# Swapping side chains in a minibinder for a DUF1499 protein

The target is a DUF1499 domain-containing protein from *Prochlorothrix hollandica*.

Target sequence: MFLKLSGQRPTNLGVTKGQLAPCPSSPNCVSSQADSSDAVHYIAPLALNGIKAGAAIAQLQAIIAALPRTTVIEASKTYLYVEFTSQLLGYVDDVEFFVDNKAKAVQVRSASRLGQSDLGVNRKRIETIRRQFTPGS

Starting binder sequence: MNKKLKEYLSYITEEDASDFKKLKELFSNKSEEFIIDVLKEKLNEKYKKNFTSEEVKKIFRYVLQ

Backbone model:
């Protein structure tokens, strides 16, 4: 039996008044704009390290192009939205990056469309990208 | 856990484990055998192996315990 478990692409993503969408109550979402005391959902933003927004987005696109099963949905000078599709069952995680110049950081959100648990996959994905975005840290 | 299963578990990624849990959650009203059949098809395709239902069941239970 062949199953496609991609789910529906959310309609509430993007940046509204400097904010990415909040995480739902399920633990399969991390956001740098979640309350820092929320250990389930909070993850540190990516450090901008003085590079300009366009350069940051370009670096992120290069990193993502080297990762498997990614599809860029939207890209601009300050925003990047990517779908990550799992190889085995075809689940989709929605991953967003927003260059927040006031915070001198790239805000991030990585969330699974379906289910409750992700066994830390969304968090690990962001940490992998962070390592490549700021090598040596 | 025997050496055969330990060898097969070396092929299971964290992404696969997350998929197993999501599948169990989404099909919580289905039999374990239904879930095992889905996983068997996908694992054999991904790893180009011939896992049996018994082997997949052991993998599934170990990963999600």
């Amino acid at each position: 039996m062949f199953l496609k478990l991609s789910g529906q692409r959310p309609t509430n993503l993007g940046v509204t008044k400097g904010q990415l969408a909040p995480c739902p109550s399920s633990p399969n979402c991390v956001s740098s704009q979640a309350d820092s005391s929320d250990a389930v959902h909070y993850i540190a933003p990516l450090a901008l390290n003085g590079i300009k927004a366009g350069a940051a987005i370009a670096q992120l696109q290069a990193i993502i192009a080297a990762l498997p099963r990614t599809t860029v949905i939207e890209a601009s000078k300050t925003y990047l939205y990517v779908e990550f599709t799992s190889q085995l069952l075809g689940y989709v995680d929605d991953v967003e990056f927003f260059v927040d110049n006031k915070a001198k950081a790239v805000q991030v959100r990585s969330a699974s469309r379906l289910g409750q648990s992700d066994l830390g996959v969304n968090r690990k994905r962001i940490e992998t990208i962070r390592r490549q975005f700021t090598p040596g840290s | 856990m025997n050496k055969k299963l330990k060898e097969y578990l070396s092929y299971i990624t964290e992404e696969d484990a997350s998929d197993f849990k999501k599948l169990k959650e989404l099909f919580s009203n289905k039999s374990e055998e239904f879930i095992i059949d889905v996983l068997k098809e996908k694992l054999n395709e991904k790893y180009k192996k011939n896992f049996t239902s018994e082997e997949v069941k052991k993998i599934f239970r170990y990963v999600l315990q």

All structures and outcomes here are computed predictions, untested by experiment.

## Trial 1: E15→A

Think of E15→A as a predicted downgrade to binding relative to the starting design, our first reference. In the binder's second helix, E15 forms a salt bridge with target R69 and rests against target S86. Alanine has neither the charge nor the reach for this, which may be why the variant cannot be placed reliably on the target. E15 stays.

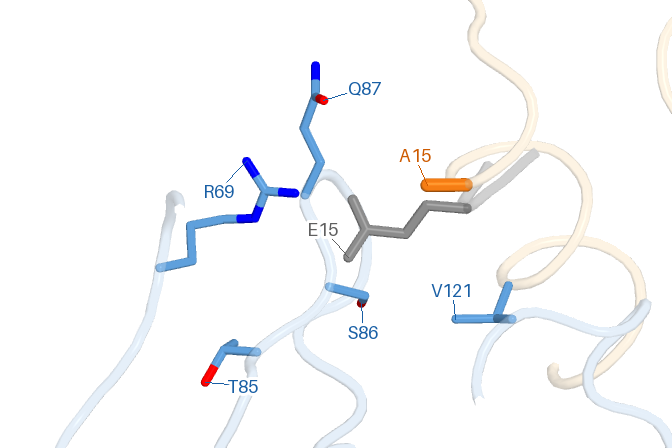
E15→A near target R69, S86 and Q87, with the old side chain gray, the new one orange and target residues blue. Here and below, any dashes link polar atoms that lie close in one sampled model; the text goes by what most predictions agree on, which may be fewer bonds.

## Trial 2: E25→R

The complex bearing E25→R is predicted to be looser than the reference. Further along helix 2, binder E25 hydrogen-bonds to the backbone of target loop residues Q116 and S117. Arginine replaces a hydrogen-bond acceptor with a longer, positive donor, a plausible mismatch, though its modelled placement is too uncertain to confirm this. The swap is dropped.

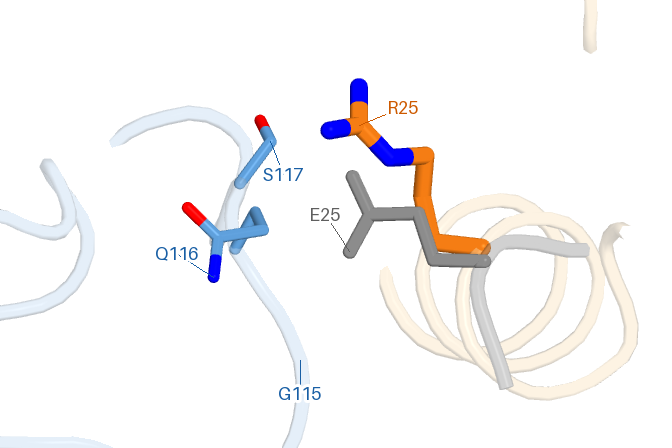
E25→R beside target G115, Q116 and S117.

## Trial 3: D19→V

D19→V, in helix 2, is predicted to disfavor binding. Binder D19 hydrogen-bonds to target S86 and the backbone of L89, while lying against target L89 and Y91. Valine's side chain cannot make those bonds, and no dependable binding arrangement emerges. The reference is unchanged.

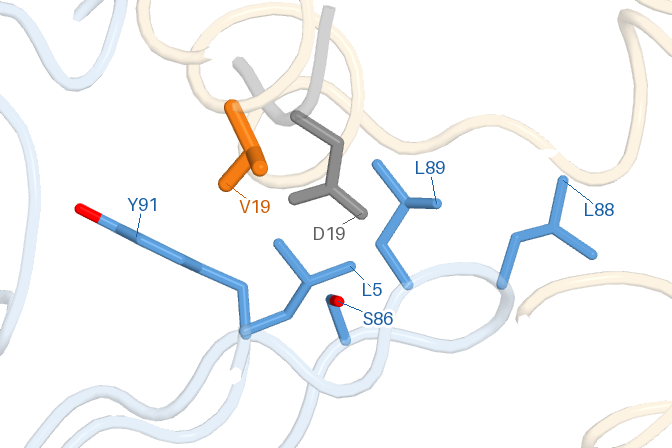
D19→V among target S86, L88, L89 and Y91.

## Trial 4: D19→N

Count D19→N as a computed downgrade to binding. Asparagine nearly matches aspartate in shape, yet the binder's position again becomes uncertain. The site around target S86 and L89 seems to need the charged carboxylate itself, so D19 remains.

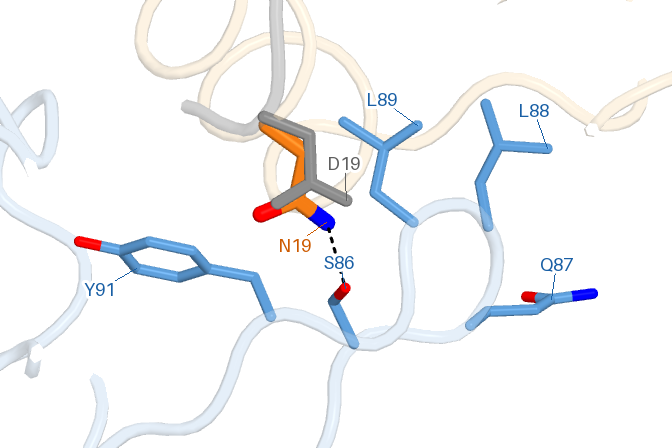
D19→N near target S86, Q87, L89 and Y91.

## Trial 5: K21→Q

With K21→Q, the modelled complex is likely tighter than the reference. Both side chains lie against target S117 and L119, so the contacts do not explain the gain. A neutral amide may simply sit more comfortably than a charge beside leucine. This variant becomes the reference.

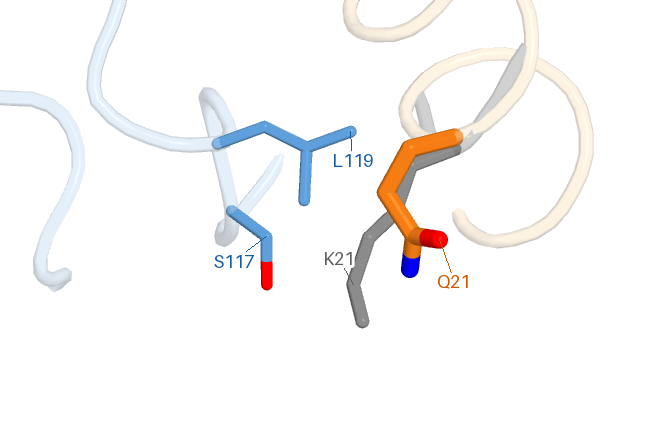
K21→Q alongside target S117 and L119.

## Trial 6: K46→V

K46→V, in the binder's third helix, is expected to favor binding. Lysine hydrogen-bonds to the backbone of target Q87 and leans on Q87 and L88. Valine gives up the bond but keeps both neighbors, suggesting that a compact nonpolar group beside target L88 is worth more. V46 joins Q21 in the reference.

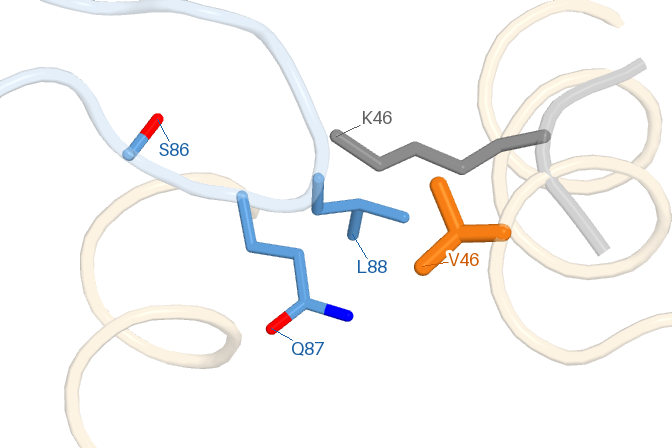
K46→V near target S86, Q87 and L88.

## Trial 7: S18→G

Read S18→G as a step down in predicted binding. Binder S18 hydrogen-bonds to the backbone of target D118 and sits against D118 and V121. Glycine only grazes that loop, and its flexibility may also weaken helix 2. Serine is retained.

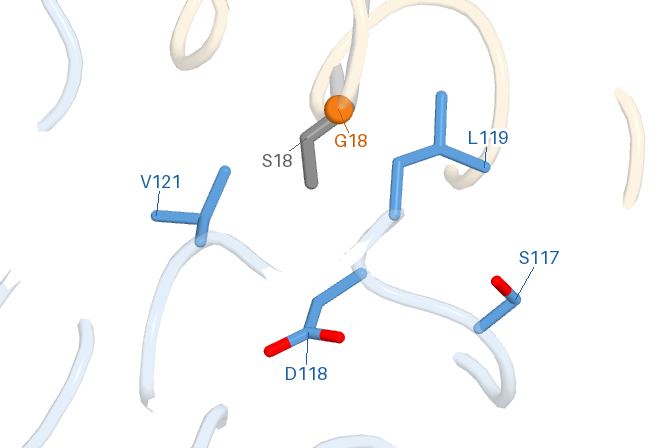
S18→G facing target D118, L119 and V121.

## Trial 8: F20→M

The binder bearing F20→M is predicted to form a much tighter complex than the reference. Either side chain contacts target L88 from helix 2, but the surroundings change. Binder D16 and Y47 gain hydrogen bonds to target Q87, and binder D19 now meets target L88. Flexible methionine may let this loop settle more closely than a rigid ring allows. M20 is carried forward.

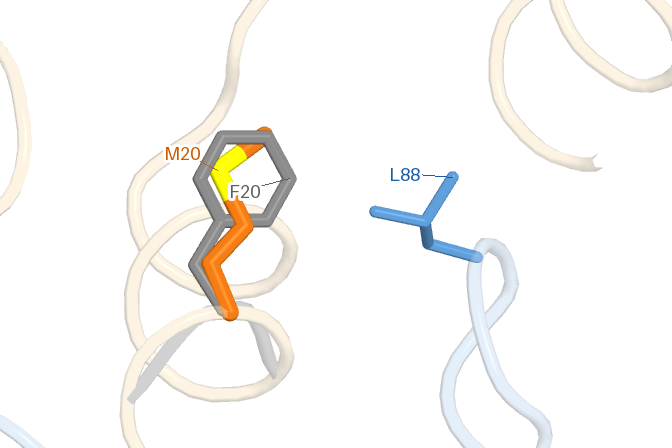
F20→M beside target L88.

## Trial 9: E25→D

E25→D has a roughly neutral influence on computed binding. Aspartate preserves the hydrogen bonds to the backbone of target Q116 and S117, along with the packing against Q116. Given the arginine result, the carboxylate appears more important here than its exact reach. The reference keeps E25.

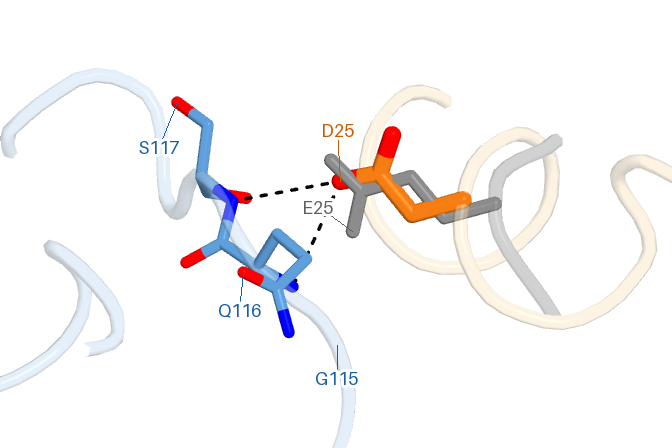
E25→D next to target G115, Q116 and S117.

## Trial 10: F27→A

Think of F27→A as an upgrade to predicted binding. Binder F27, in helix 2, rests on target L3, whereas alanine makes no lasting contact with the target. The contacts therefore leave the gain unexplained, although alanine's preference for helices could contribute. A27 enters the reference alongside M20, Q21 and V46.

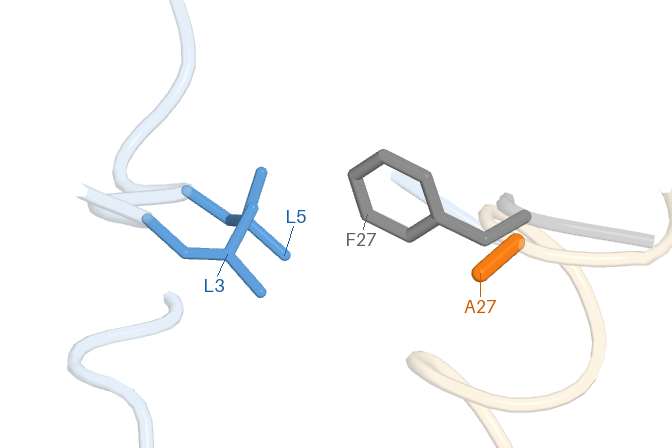
F27→A with target L3 and L5.

## Trial 11: D19→E

With D19→E, the complex is expected to be far looser than the reference. Glutamate keeps aspartate's hydrogen bonds to target S86 and L89 and adds others, including to the backbone of Q87 and L88. Elsewhere, however, binder D16 loses its bond to target Q87, and binder E14 and S18 lose their packing against target K124 and D118, respectively. The longer side chain may gain its own contacts by displacing its neighbors. The swap is discarded.

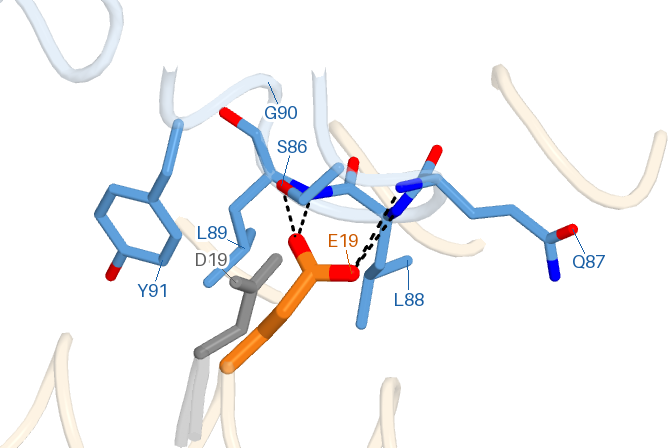
D19→E along the target segment from S86 to Y91.

## Trial 12: D19→W

D19→W strongly disfavors binding in the prediction. No trustworthy arrangement of the complex results, so there are no new contacts to read. A bulky indole presumably cannot fit where aspartate bonds to target S86 and L89. D19 stays, apparently suited to this site by both size and charge.

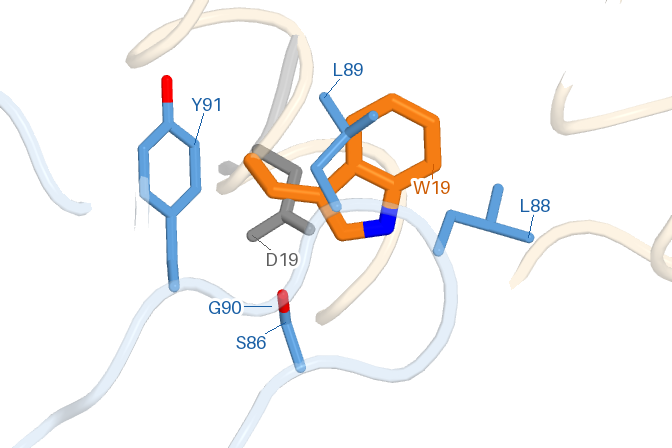
D19→W near target S86, L88, L89 and Y91.

## Trial 13: K42→E

Treat K42→E as a neutral swap for predicted binding. From helix 3, both lysine and glutamate lie against target L88 and L89. Since reversing the charge changes little, the contact probably relies on the hydrocarbon stem they share. K42 remains in the reference.

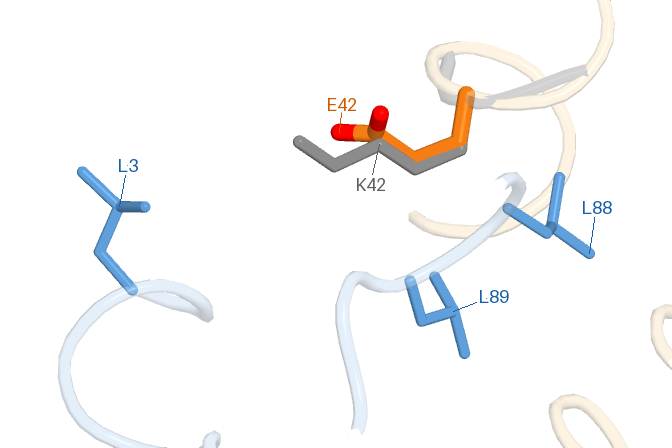
K42→E with target L3, L88 and L89.

## Trial 14: V46→K

The modelled complex bearing V46→K is likely looser than the reference. The restored lysine contacts target Q87 and L88 as valine does, but binder D16 and Y47 lose their hydrogen bonds to target Q87. This agrees with trial 6 in suggesting that a compact nonpolar residue suits the position. V46 is kept.

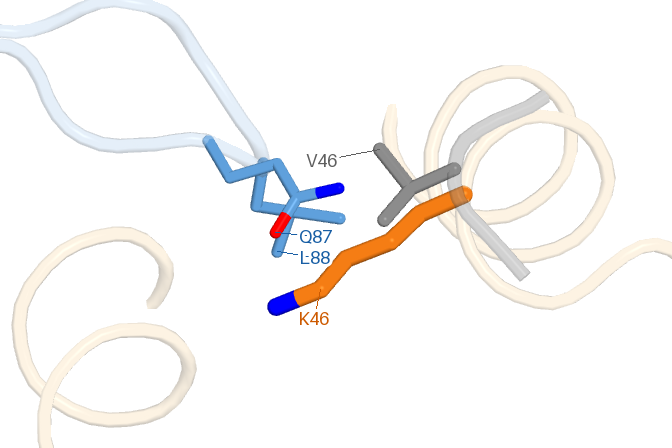
V46→K beside target Q87 and L88.

## Trial 15: D16→Q

D16→Q, in helix 2, is computed to disfavor binding sharply. Aspartate hydrogen-bonds to target Q87 and nestles against L88, while glutamine merely brushes L88. Binder Y47 also loses its bond to target Q87, hinting that these polar contacts support each other. The reference stands.

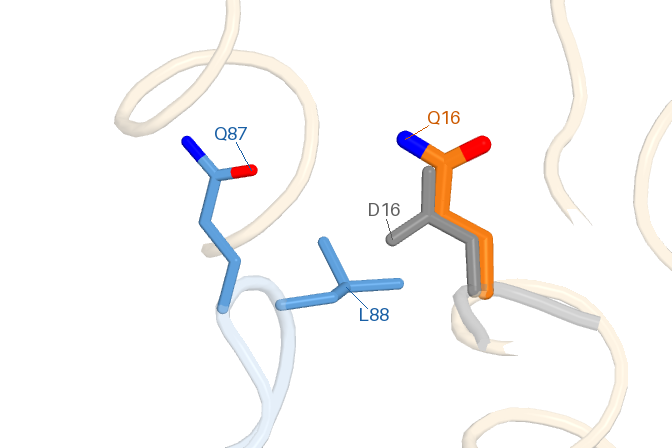
D16→Q near target Q87 and L88.

## Trial 16: L43→V

Consider L43→V a large downgrade to predicted binding. Valine still reaches target L88 from helix 3, but binder K42 no longer does, and binder D16 and Y47 lose their bonds to target Q87. Leucine's extra length may hold the target loop where these neighbors can engage it. L43 stays.

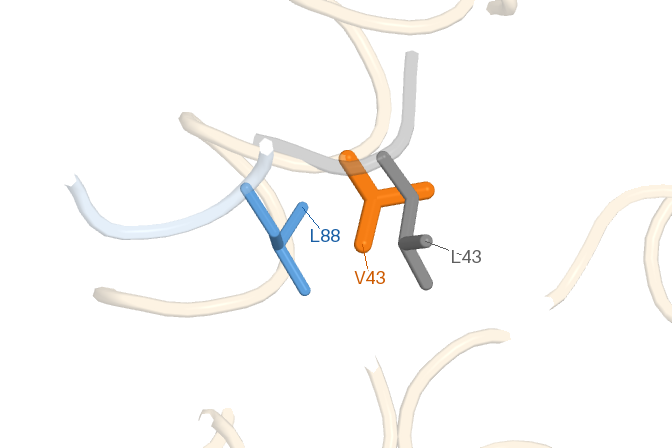
L43→V next to target L88.

## Trial 17: E25→P

With E25→P, the predicted complex is much looser than the reference. Proline gives up glutamate's hold on target Q116 and S117. Binder K22 picks up a contact with target L114 but loses its salt bridge to D93 and hydrogen bond to S112, while binder S18 leaves target V121. Proline probably distorts helix 2, spreading the damage beyond its own site. The swap is dropped.

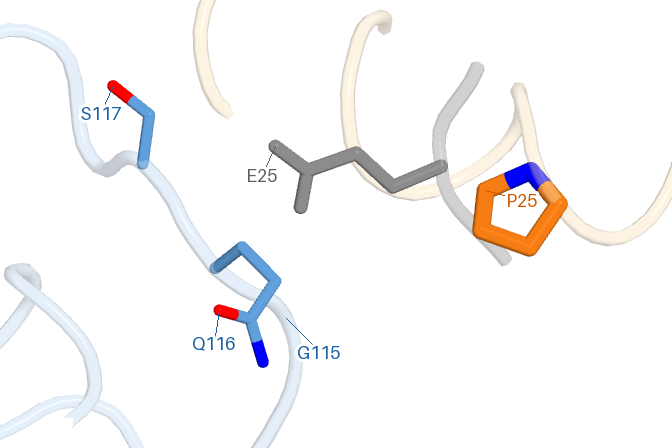
E25→P with target G115, Q116 and S117.

## Trial 18: M20→W

M20→W is expected to work heavily against binding. Tryptophan still meets target L88, and binder E25 gains a hydrogen bond to target S117. Yet the contacts that arrived with methionine vanish: binder D16 and Y47 release target Q87, and binder D19 parts from L88. Both aromatic residues tried here lack these contacts, suggesting that rings crowd the loop. M20 is retained.

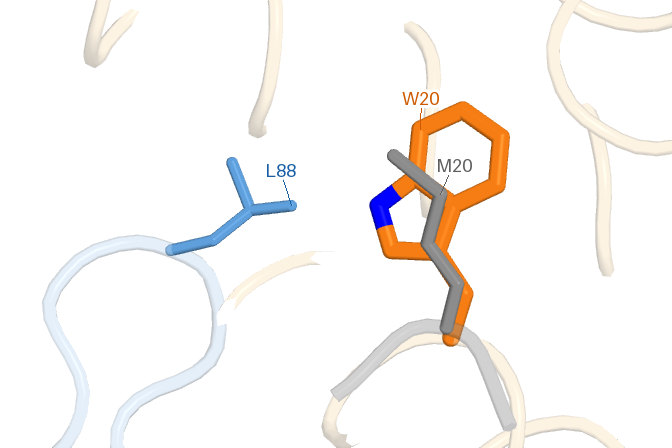
M20→W beside target L88.

## Trial 19: L64→N

Think of L64→N as a downgrade to computed binding. Binder L64, in helix 4, only skims target L119, and asparagine has no persistent target contact. Binder S18 trades target V121 for L119, binder E14 loses its packing against target K124, and binder K22 loses its salt bridge to target D93. Leucine may help indirectly, by supporting the binder's fold. The reference is unchanged.

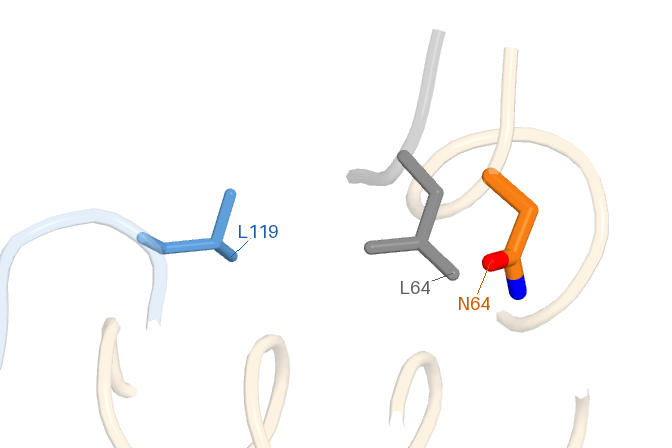
L64→N with target L119.

## The best design

The best design carries F20→M, K21→Q, F27→A and K46→V, and is predicted to bind far better than the start, with a confidently modelled interface.

Final binder sequence: MNKKLKEYLSYITEEDASDMQKLKELASNKSEEFIIDVLKEKLNEVYKKNFTSEEVKKIFRYVLQ

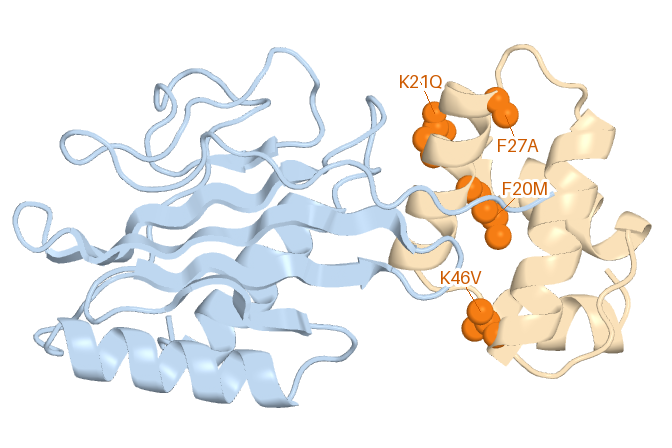
The final complex, with the target pale blue, the binder pale orange and side chains that differ from the start as orange spheres.

## What this target wants from a binder

The predictions favor a binder that surrounds the target's Q87–L89 loop with well-fitted nonpolar side chains and precise hydrogen bonds. Against target L88, they prefer flexible methionine at binder position 20, leucine at 43 and compact valine at 46, while position 42 accepts lysine or glutamate. Short acids are favored at binder positions 16 and 19: D16 joins binder Y47 in bonding to target Q87, and D19 engages target S86 and the L89 backbone.

Along the target's Q116–L119 loop, the predictions favor serine at binder position 18, glutamine over lysine at 21, and either acid at 25. Binder E14, E15 and K22 add salt bridges to target K124, R69 and D93, respectively, though only E15 is tested directly.

The binder swaps to avoid, on these predictions, are those that replace D16 or D19, remove the acid at 15 or 25, put an aromatic ring at 20 or lysine at 46, shorten L43, or bring glycine or proline into the contact face of helix 2. Direct contact alone is an incomplete guide: alanine is favored at binder position 27 despite losing its target contact, and leucine at 64 despite having almost none.